Refining a minibinder against a MarR family regulator

The target was a DNA-binding transcriptional regulator of the MarR family, or possibly one domain of it. Its binding site combined helices, short strands and loops, with many glutamates, some exposed backbone and a few hydrophobic side chains.

Target sequence: MRNLDDRVGYHIGIVAHLMQNKFNQKLSEFGLTVAQSKVLFLLVQHGEQLQSELQNRLYIKASTMNGIIDSMLKKGLIEKIDSTLDRRQKQIVLTEKGELLEERLWDEVGEMDDSLMKGFLPEERQLFLAWLRKISNHLQQ

Starting minibinder, 88 residues: MEESLEKLDEALKKLPLKDKEAKRLARRAKYMVRKALVDGYDDKLLEAILDGIKDVLEAAKNANDEEGAKKAKKLYEEFKAAVEKAKQ

Here is the predicted structure of the unmutated complex.
Amino acid sequence: MRNLDDRVGYHIGIVAHLMQNKFNQKLSEFGLTVAQSKVLFLLVQHGEQLQSELQNRLYIKASTMNGIIDSMLKKGLIEKIDSTLDRRQKQIVLTEKGELLEERLWDEVGEMDDSLMKGFLPEERQLFLAWLRKISNHLQQ
Amino acid sequence: MEESLEKLDEALKKLPLKDKEAKRLARRAKYMVRKALVDGYDDKLLEAILDGIKDVLEAAKNANDEEGAKKAKKLYEEFKAAVEKAKQ
Repeated sequence: MRNLDDRVGYHIGIVAHLMQNKFNQKLSEFGLTVAQSKVLFLLVQHGEQLQSELQNRLYIKASTMNGIIDSMLKKGLIEKIDSTLDRRQKQIVLTEKGELLEERLWDEVGEMDDSLMKGFLPEERQLFLAWLRKISNHLQQ
Repeated sequence: MEESLEKLDEALKKLPLKDKEAKRLARRAKYMVRKALVDGYDDKLLEAILDGIKDVLEAAKNANDEEGAKKAKKLYEEFKAAVEKAKQ
């Protein structure tokens, strides 16, 4: 007997959708778009970046990247500074406001992640992460 | 060199600076160090980081922040030694 409920991919899709809804609600509370939140996370993870480096990591068009950067500049979340590494391009760096906002958002996302795993033992959480990474690796082959 | 970059990353976060310009320069130096740790580095980036720490030191001196300047100078000298050692 066919049963949709027996498909791993069906359940991954449901979980991803529910998590995305909660994340979008949280971003609205912070006054951030999804794209802006990704830029914040990338700048903390990778340090200062050229605008082209951010564009490549986000897989978006230059015009879209320009709009995101302009909006974040207006919000005082980032600044452009001269690059000693590439004289024709400016580095994008978090301001103090952007850094503090990212930290708060990151903590809230961490709390959401902890809540997701409520009732799991630490060993179960580690195993689940390992399985997700294996699946991701299979899909990227 | 990566151990030196890790130590510098932590030290820059805790650097007790009073001046706004010195704080801004330290934040940039911190993010250059982060880029080196995560994306990798070459001699140009290491020299840029060293110059960044020197800028923090000078800004702290100009602001008469004795404690900030003393600690920034220590970080500068330590990282400079690490850069010179890595070239050997």

All structures and binding outcomes here were computed, and none came from experiment. Each candidate carried one or more changes to the best design so far, called the template, and was compared with it.

At the start, the binder's second helix made most of the contacts, and its third helix reached a target loop.

Asparagine in place of the binder's Arg27, with threonine in place of Lys35, made predicted binding much weaker. Arg27 had lain against the target's Thr95 and Glu96 and hydrogen-bonded to the Leu94 backbone, while Lys35 had formed a salt bridge with the target's Glu53. The candidate had no reliable bound structure. Shorter, uncharged side chains may have suited this acidic surface poorly, and the starting design remained the template.

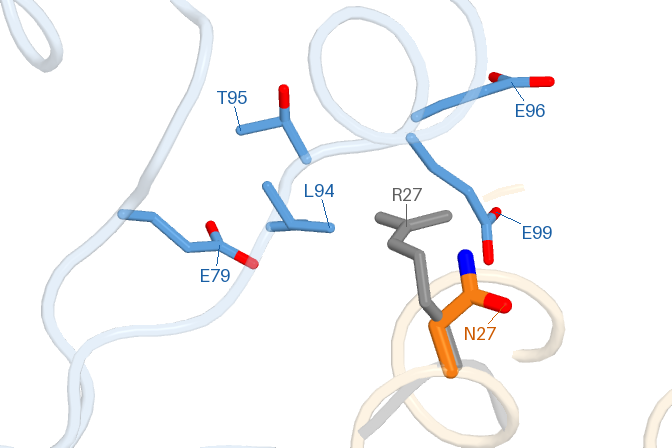
Asparagine at binder position 27, overlaid on the template's pose near target Leu94, Thr95 and Glu96, with the old side chain gray, the new one orange and target residues blue. The close-ups each come from a single predicted structure, whose polar contacts are dashed; the text goes by what most predictions agree on, which may be fewer bonds.

In silico, lysine in place of Arg28 and proline in place of Asp39 sharply lowered affinity. Arg28 had paired with the target's Glu48, and Asp39 with the target's Arg57, besides hydrogen-bonding to His46 and Gln49. No dependable pose emerged, and the pair was dropped. Lysine keeps a positive charge, whereas proline removes the carboxylate and can disrupt a helix, so proline was the likelier cause, although neither was tested alone.

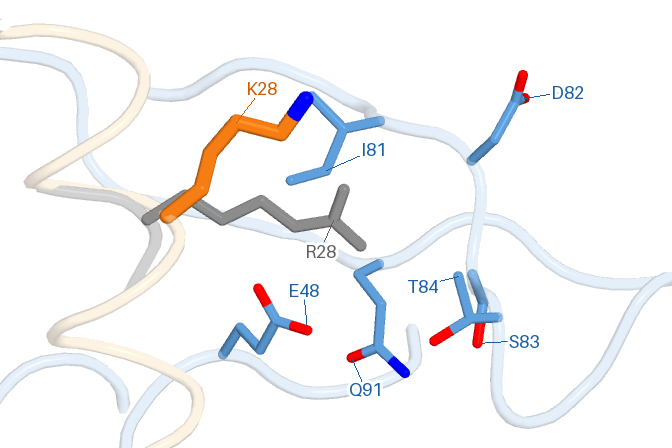
Lysine at binder position 28, overlaid on the template's pose near target Glu48, Ile81 and Asp82.

In the candidate with glutamines in place of Tyr31 and Arg34 and tyrosine in place of Leu45, the modelled interaction was strengthened. Tyr31 had hydrogen-bonded to the target's Glu99. Gln31 instead bonded to the target's Leu94 backbone and rested on Val93, while its own backbone bonded to that of Glu48. Gln34 kept the arginine's bond to the target's Gln45 backbone, and Tyr45 added one to Glu48 while still covering Leu85.

The new hydrogen bonds plausibly outweighed the losses, which included the salt bridge from the binder's Lys30 to the target's Glu99. No single change could be credited, and all three entered the template.

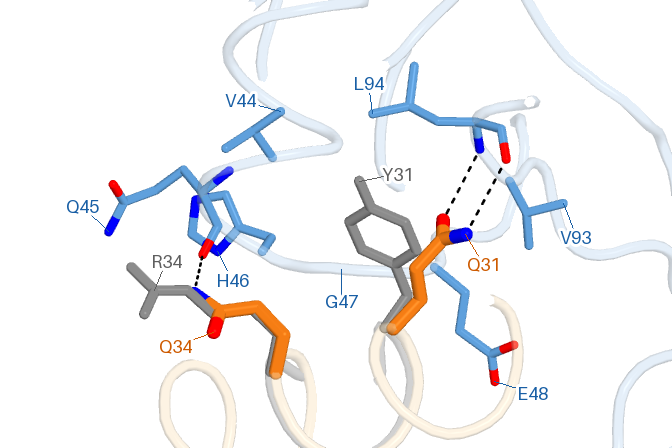
Glutamines at binder positions 31 and 34, near target Gln45, Glu48, Val93 and Leu94.

Methionine in place of Gln31 was predicted to be unfavorable for binding. It spread its contacts to the target's Leu43 and Gly47, but could not replace the amide's hydrogen bond to the Leu94 backbone. The binder's Asp39 also lost its bond to the target's Gln49. This single change suggested that satisfying the backbone mattered more than extra hydrophobic contact, and Gln31 stayed.

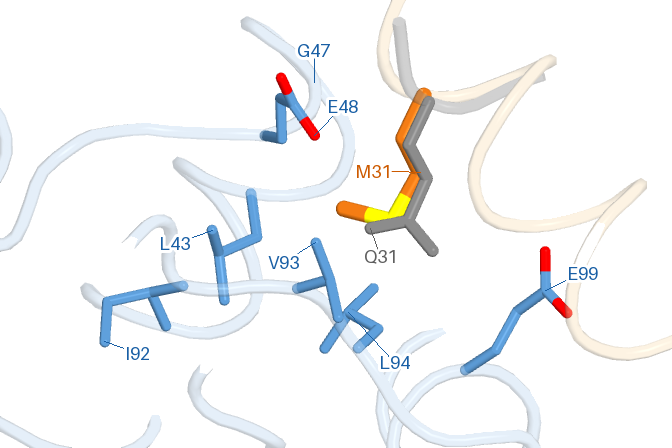
Methionine at binder position 31, near target Leu43, Gly47, Val93 and Leu94.

Arginine in place of Gln31, with isoleucine in place of Tyr45, made computed binding far weaker. The candidate could not be placed on the target with confidence and was set aside. Isoleucine lacks the hydroxyl that had reached the target's Glu48, and arginine may have been too long to reproduce glutamine's fit against Leu94.

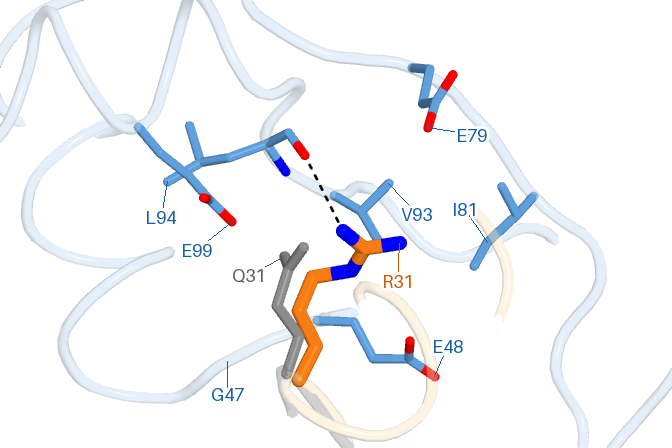
Arginine at binder position 31, near target Glu48, Val93 and Leu94.

Tyrosine in place of Arg27 and methionine in place of Lys44 were expected to lower affinity greatly, and were not kept. Arg27 had lain along the target's Glu96 and Glu99, whereas Lys44 had only grazed the target's Leu85. The binding mode became uncertain. Losing a positive charge beside those glutamates seemed the more probable explanation.

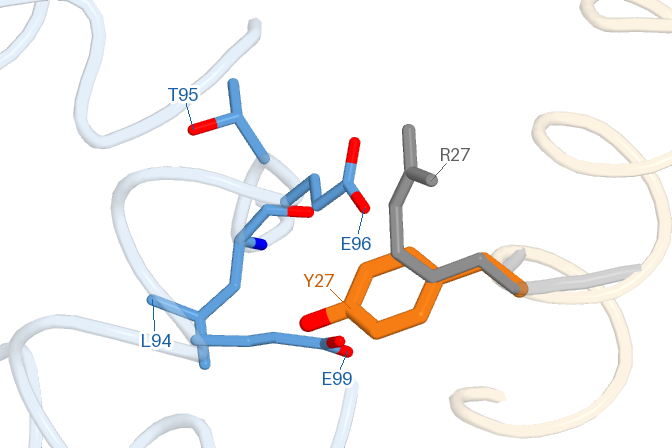
Tyrosine at binder position 27, overlaid on the template's pose near target Thr95, Glu96 and Glu99.

With arginine in place of Lys35, the predicted interaction was strengthened. Arginine preserved the salt bridge to the target's Glu53 and the backbone pairing with His46, and added a hydrogen bond to the Glu48 backbone. Its broad guanidinium group can serve several acceptors at once, which probably explained the gain even though the binder's Asp39 let go of the target's Gln49. Arg35 joined the template.

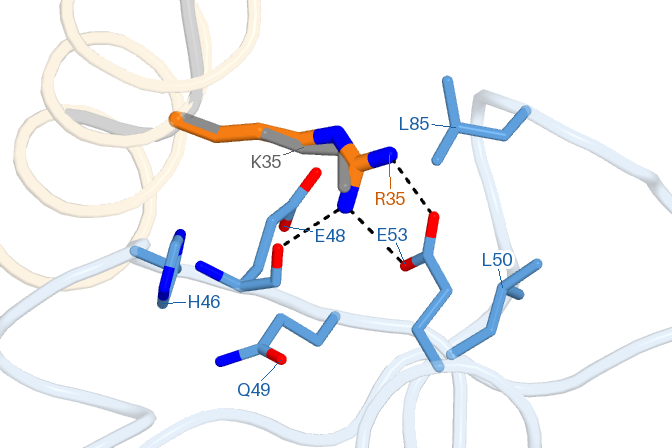
Arginine at binder position 35, near target His46, Glu48 and Glu53.

Tyrosine in place of Arg24, with glutamine in place of Arg35, was strongly unfavorable for computed binding. These arginines had formed salt bridges with the target's Glu79 and Glu53, respectively. Neutral replacements could supply neither, which may be why no convincing complex was found. Both arginines stayed.

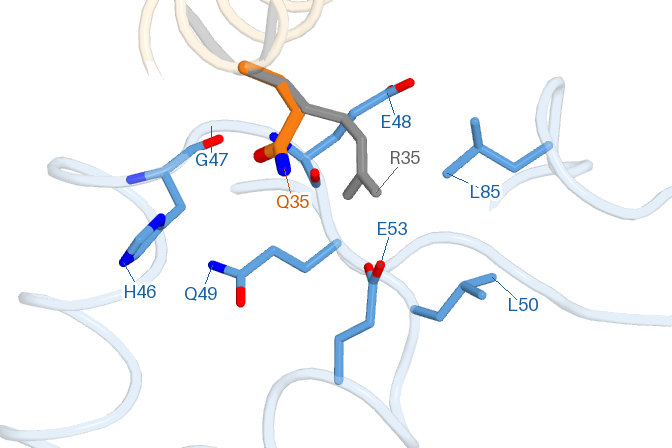
Glutamine at binder position 35, overlaid on the template's pose near target His46, Glu48 and Glu53.

Leucine in place of Arg24, phenylalanine in place of Met32 and arginine in place of Tyr45 made predicted binding much weaker. The set removed the charge facing the target's Glu79, put a rigid ring where methionine had touched Glu48, and took the aromatic cover from Leu85. Without a trustworthy pose, these effects could not be separated, and the template was unchanged.

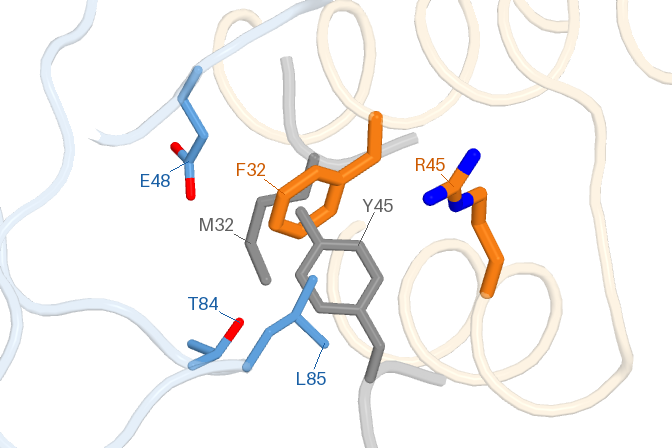
Phenylalanine at binder position 32 and arginine at 45, near target Glu48, Thr84 and Leu85.

In silico, leucine in place of Arg28 and glutamine in place of Met32 raised affinity. Leu28 gave up the salt bridge to the target's Glu48 but lay against Val93 as well as Ile81, a hydrophobic patch that plausibly suited it. Gln32 still touched the target's Glu48, now with a polar side chain. Elsewhere, the binder's Asp39 regained its bond to the target's Gln49, while Arg27 lost a salt bridge to Glu99. Both changes were carried forward.

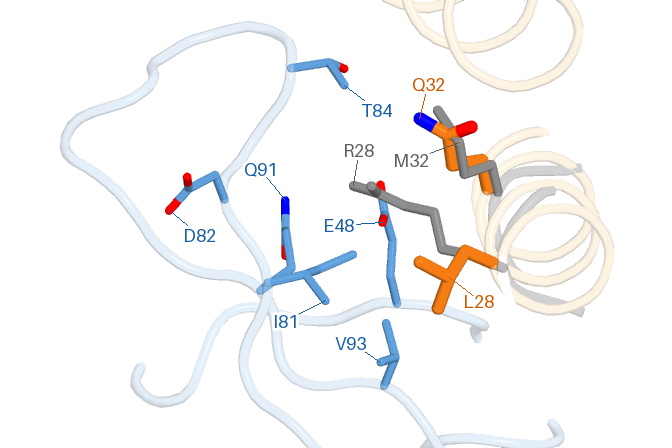
Leucine at binder position 28 and glutamine at 32, near target Glu48, Ile81 and Val93.

In the candidate with histidine in place of Leu28 and lysine in place of Gln32, the modelled interaction was strengthened. His28 kept the contacts with the target's Ile81 and Val93 and added a hydrogen bond to Glu79, since its ring offers both a flat face and polar nitrogens. Lys32 restored a salt bridge to the target's Glu48 from a different position. Either or both may have contributed, and this candidate became the template.

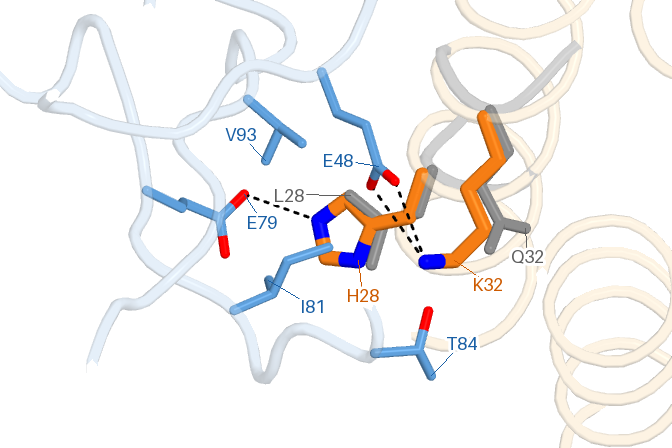
Histidine at binder position 28 and lysine at 32, near target Glu48, Glu79, Ile81 and Val93.

Arginine in place of Lys30 and isoleucine in place of Leu57 were roughly neutral for predicted binding. Neither binder position held a lasting contact with the target before or after these conservative changes, and the template was retained.

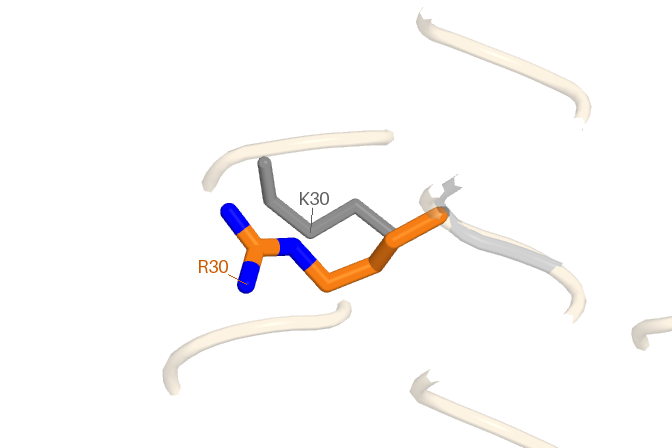
Arginine at binder position 30, with no target residue close enough to draw.

Arginine in place of Lys61 made little difference to computed binding and was not adopted. This third-helix position stayed clear of the target. The binder's Gln34 picked up contact with the target's Gln45, without evident benefit.

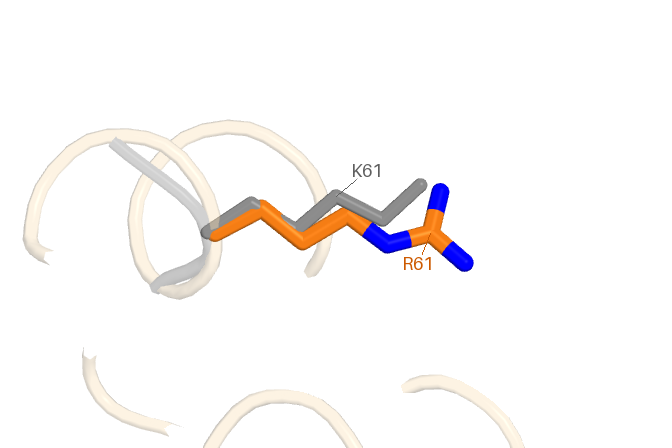
Arginine at binder position 61, with no target residue within drawing range.

Lysine in place of Ser4 and glutamate in place of Lys20 left expected affinity about the same. Position 4, in the binder's first helix, did not engage the target. Glu20 brought a negative charge near the target's Glu96, but any repulsion was apparently too small to matter. Neither change was kept.

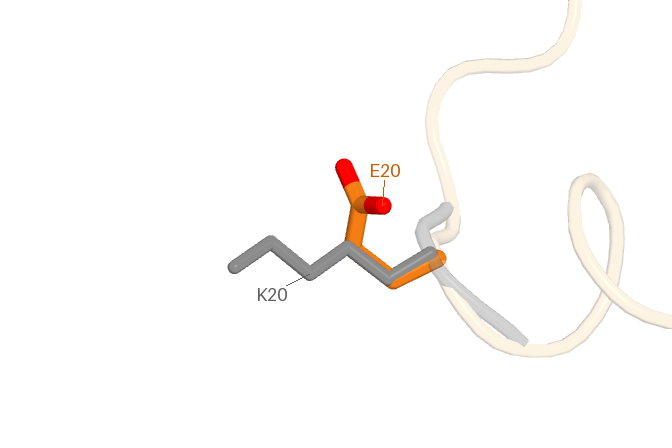
Glutamate at binder position 20, with no target residue near enough to show.

With arginine in place of Lys30, glutamate in place of Lys73 and phenylalanine in place of Ala86, the predicted interaction was preserved. None of these positions engaged the target, which probably explained why even a charge reversal and a bulky ring in the binder's fourth helix were tolerated. The template stood.

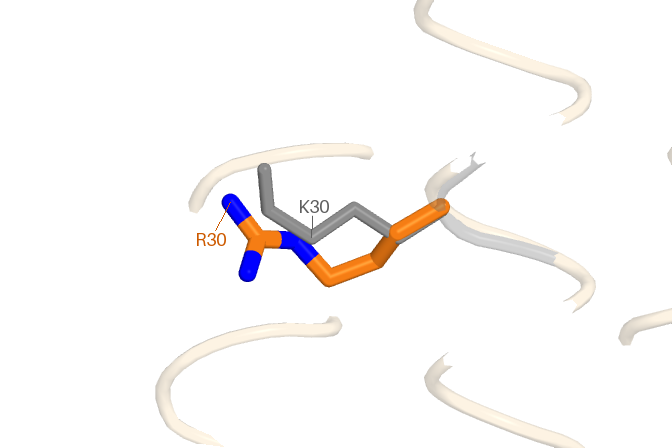
Arginine at binder position 30, with no target residue in range.

Tyrosines in place of Lys32 and Gln34, with serine in place of Asp39, were highly unfavorable for modelled binding. The set removed the charges that had paired with the target's Glu48 and Arg57, and put a large ring where Gln34 had fitted against the target's Gly47. Lost charge pairing or crowding could explain why no reliable pose was obtained. The candidate was discarded.

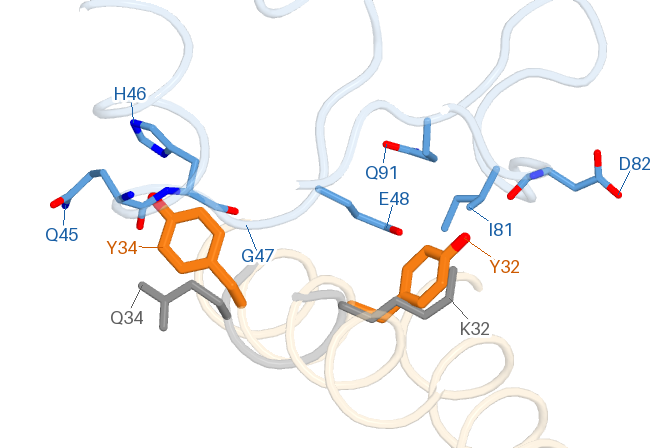
Tyrosines at binder positions 32 and 34, overlaid on the template's pose near target Gln45, Gly47 and Glu48.

Arginines in place of Lys20, Gln31 and Gln34 made predicted binding far weaker. Arg20 made no steady contact, and Arg34 kept the bond to the target's Gln45 backbone, but Arg31 lost the hydrogen bond to the target's Leu94. The binder's Arg24 and His28 also both lost their bonds to the target's Glu79, although Lys32 gained one to Thr84. The longer side chains may have shifted the helix, so extra positive charge was no help in itself. The template was kept.

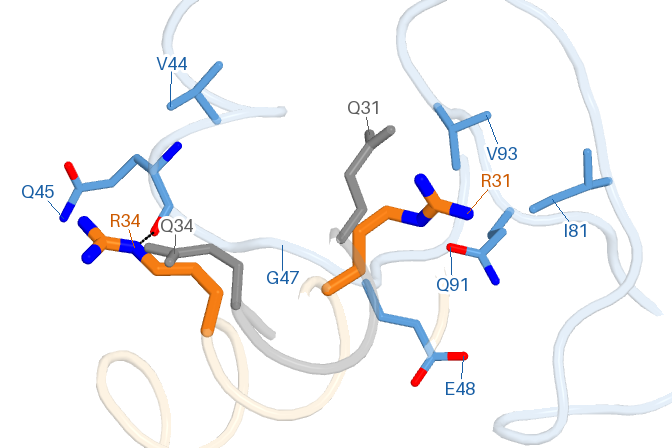
Arginines at binder positions 31 and 34, near target Gln45, Gly47, Glu48 and Val93.

In silico, asparagine in place of Lys14 and arginine in place of Lys30 did not appreciably alter affinity. Both binder positions remained without persistent target contacts, and neither change was taken up.

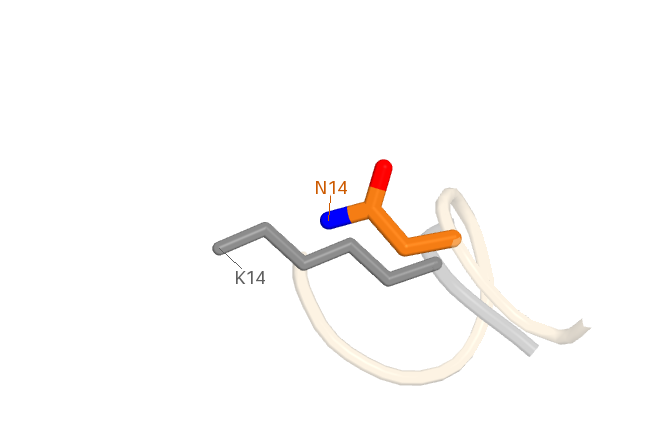
Asparagine at binder position 14, with no target residue close enough to show.

The best design overall was the template carrying His28, Gln31, Lys32, Gln34, Arg35 and Tyr45. It was predicted to bind far better than the starting design, with a confidently modelled interface.

Final sequence: MEESLEKLDEALKKLPLKDKEAKRLARHAKQKVQRALVDGYDDKYLEAILDGIKDVLEAAKNANDEEGAKKAKKLYEEFKAAVEKAKQ

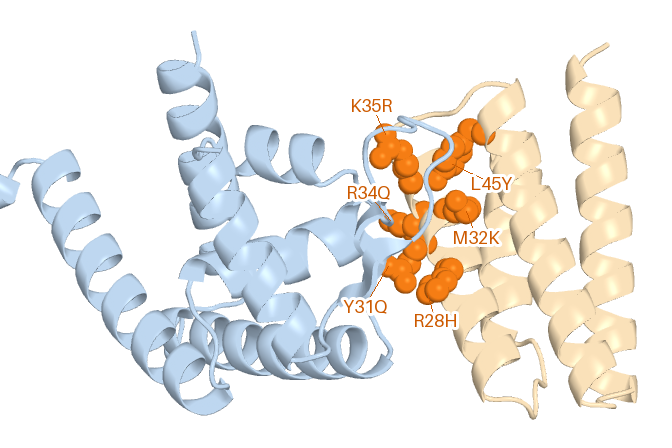
The final complex, with the target pale blue, the binder pale orange and side chains that differ from the start as orange spheres.

The predictions favored a second helix with charges matched to particular partners. The binder's Arg24 faced the target's Glu79, Arg27 lay along Glu96 and Glu99, Lys32 paired with Glu48, and Asp39 with Arg57. At binder position 35, arginine was preferred to lysine, reaching both the target's Glu53 and the Glu48 backbone.

Between these charges, the predictions favored side chains that combined close fit with hydrogen bonding: Gln31 for the target's Leu94 backbone, Gln34 for the Gln45 backbone, His28 for Ile81, Val93 and Glu79, and Tyr45 for Leu85 and Glu48. The binder's Val38 and Ala48 added small nonpolar contacts with the target's His46 and Thr84. Single changes supported Gln31 and Arg35, while the other preferences rested on combined changes or modelled contacts.

The predictions argued against methionine or arginine at binder position 31, and against combinations that removed the charge at 24, 27, 35 or 39. The changes tried away from the interface offered no predicted gain.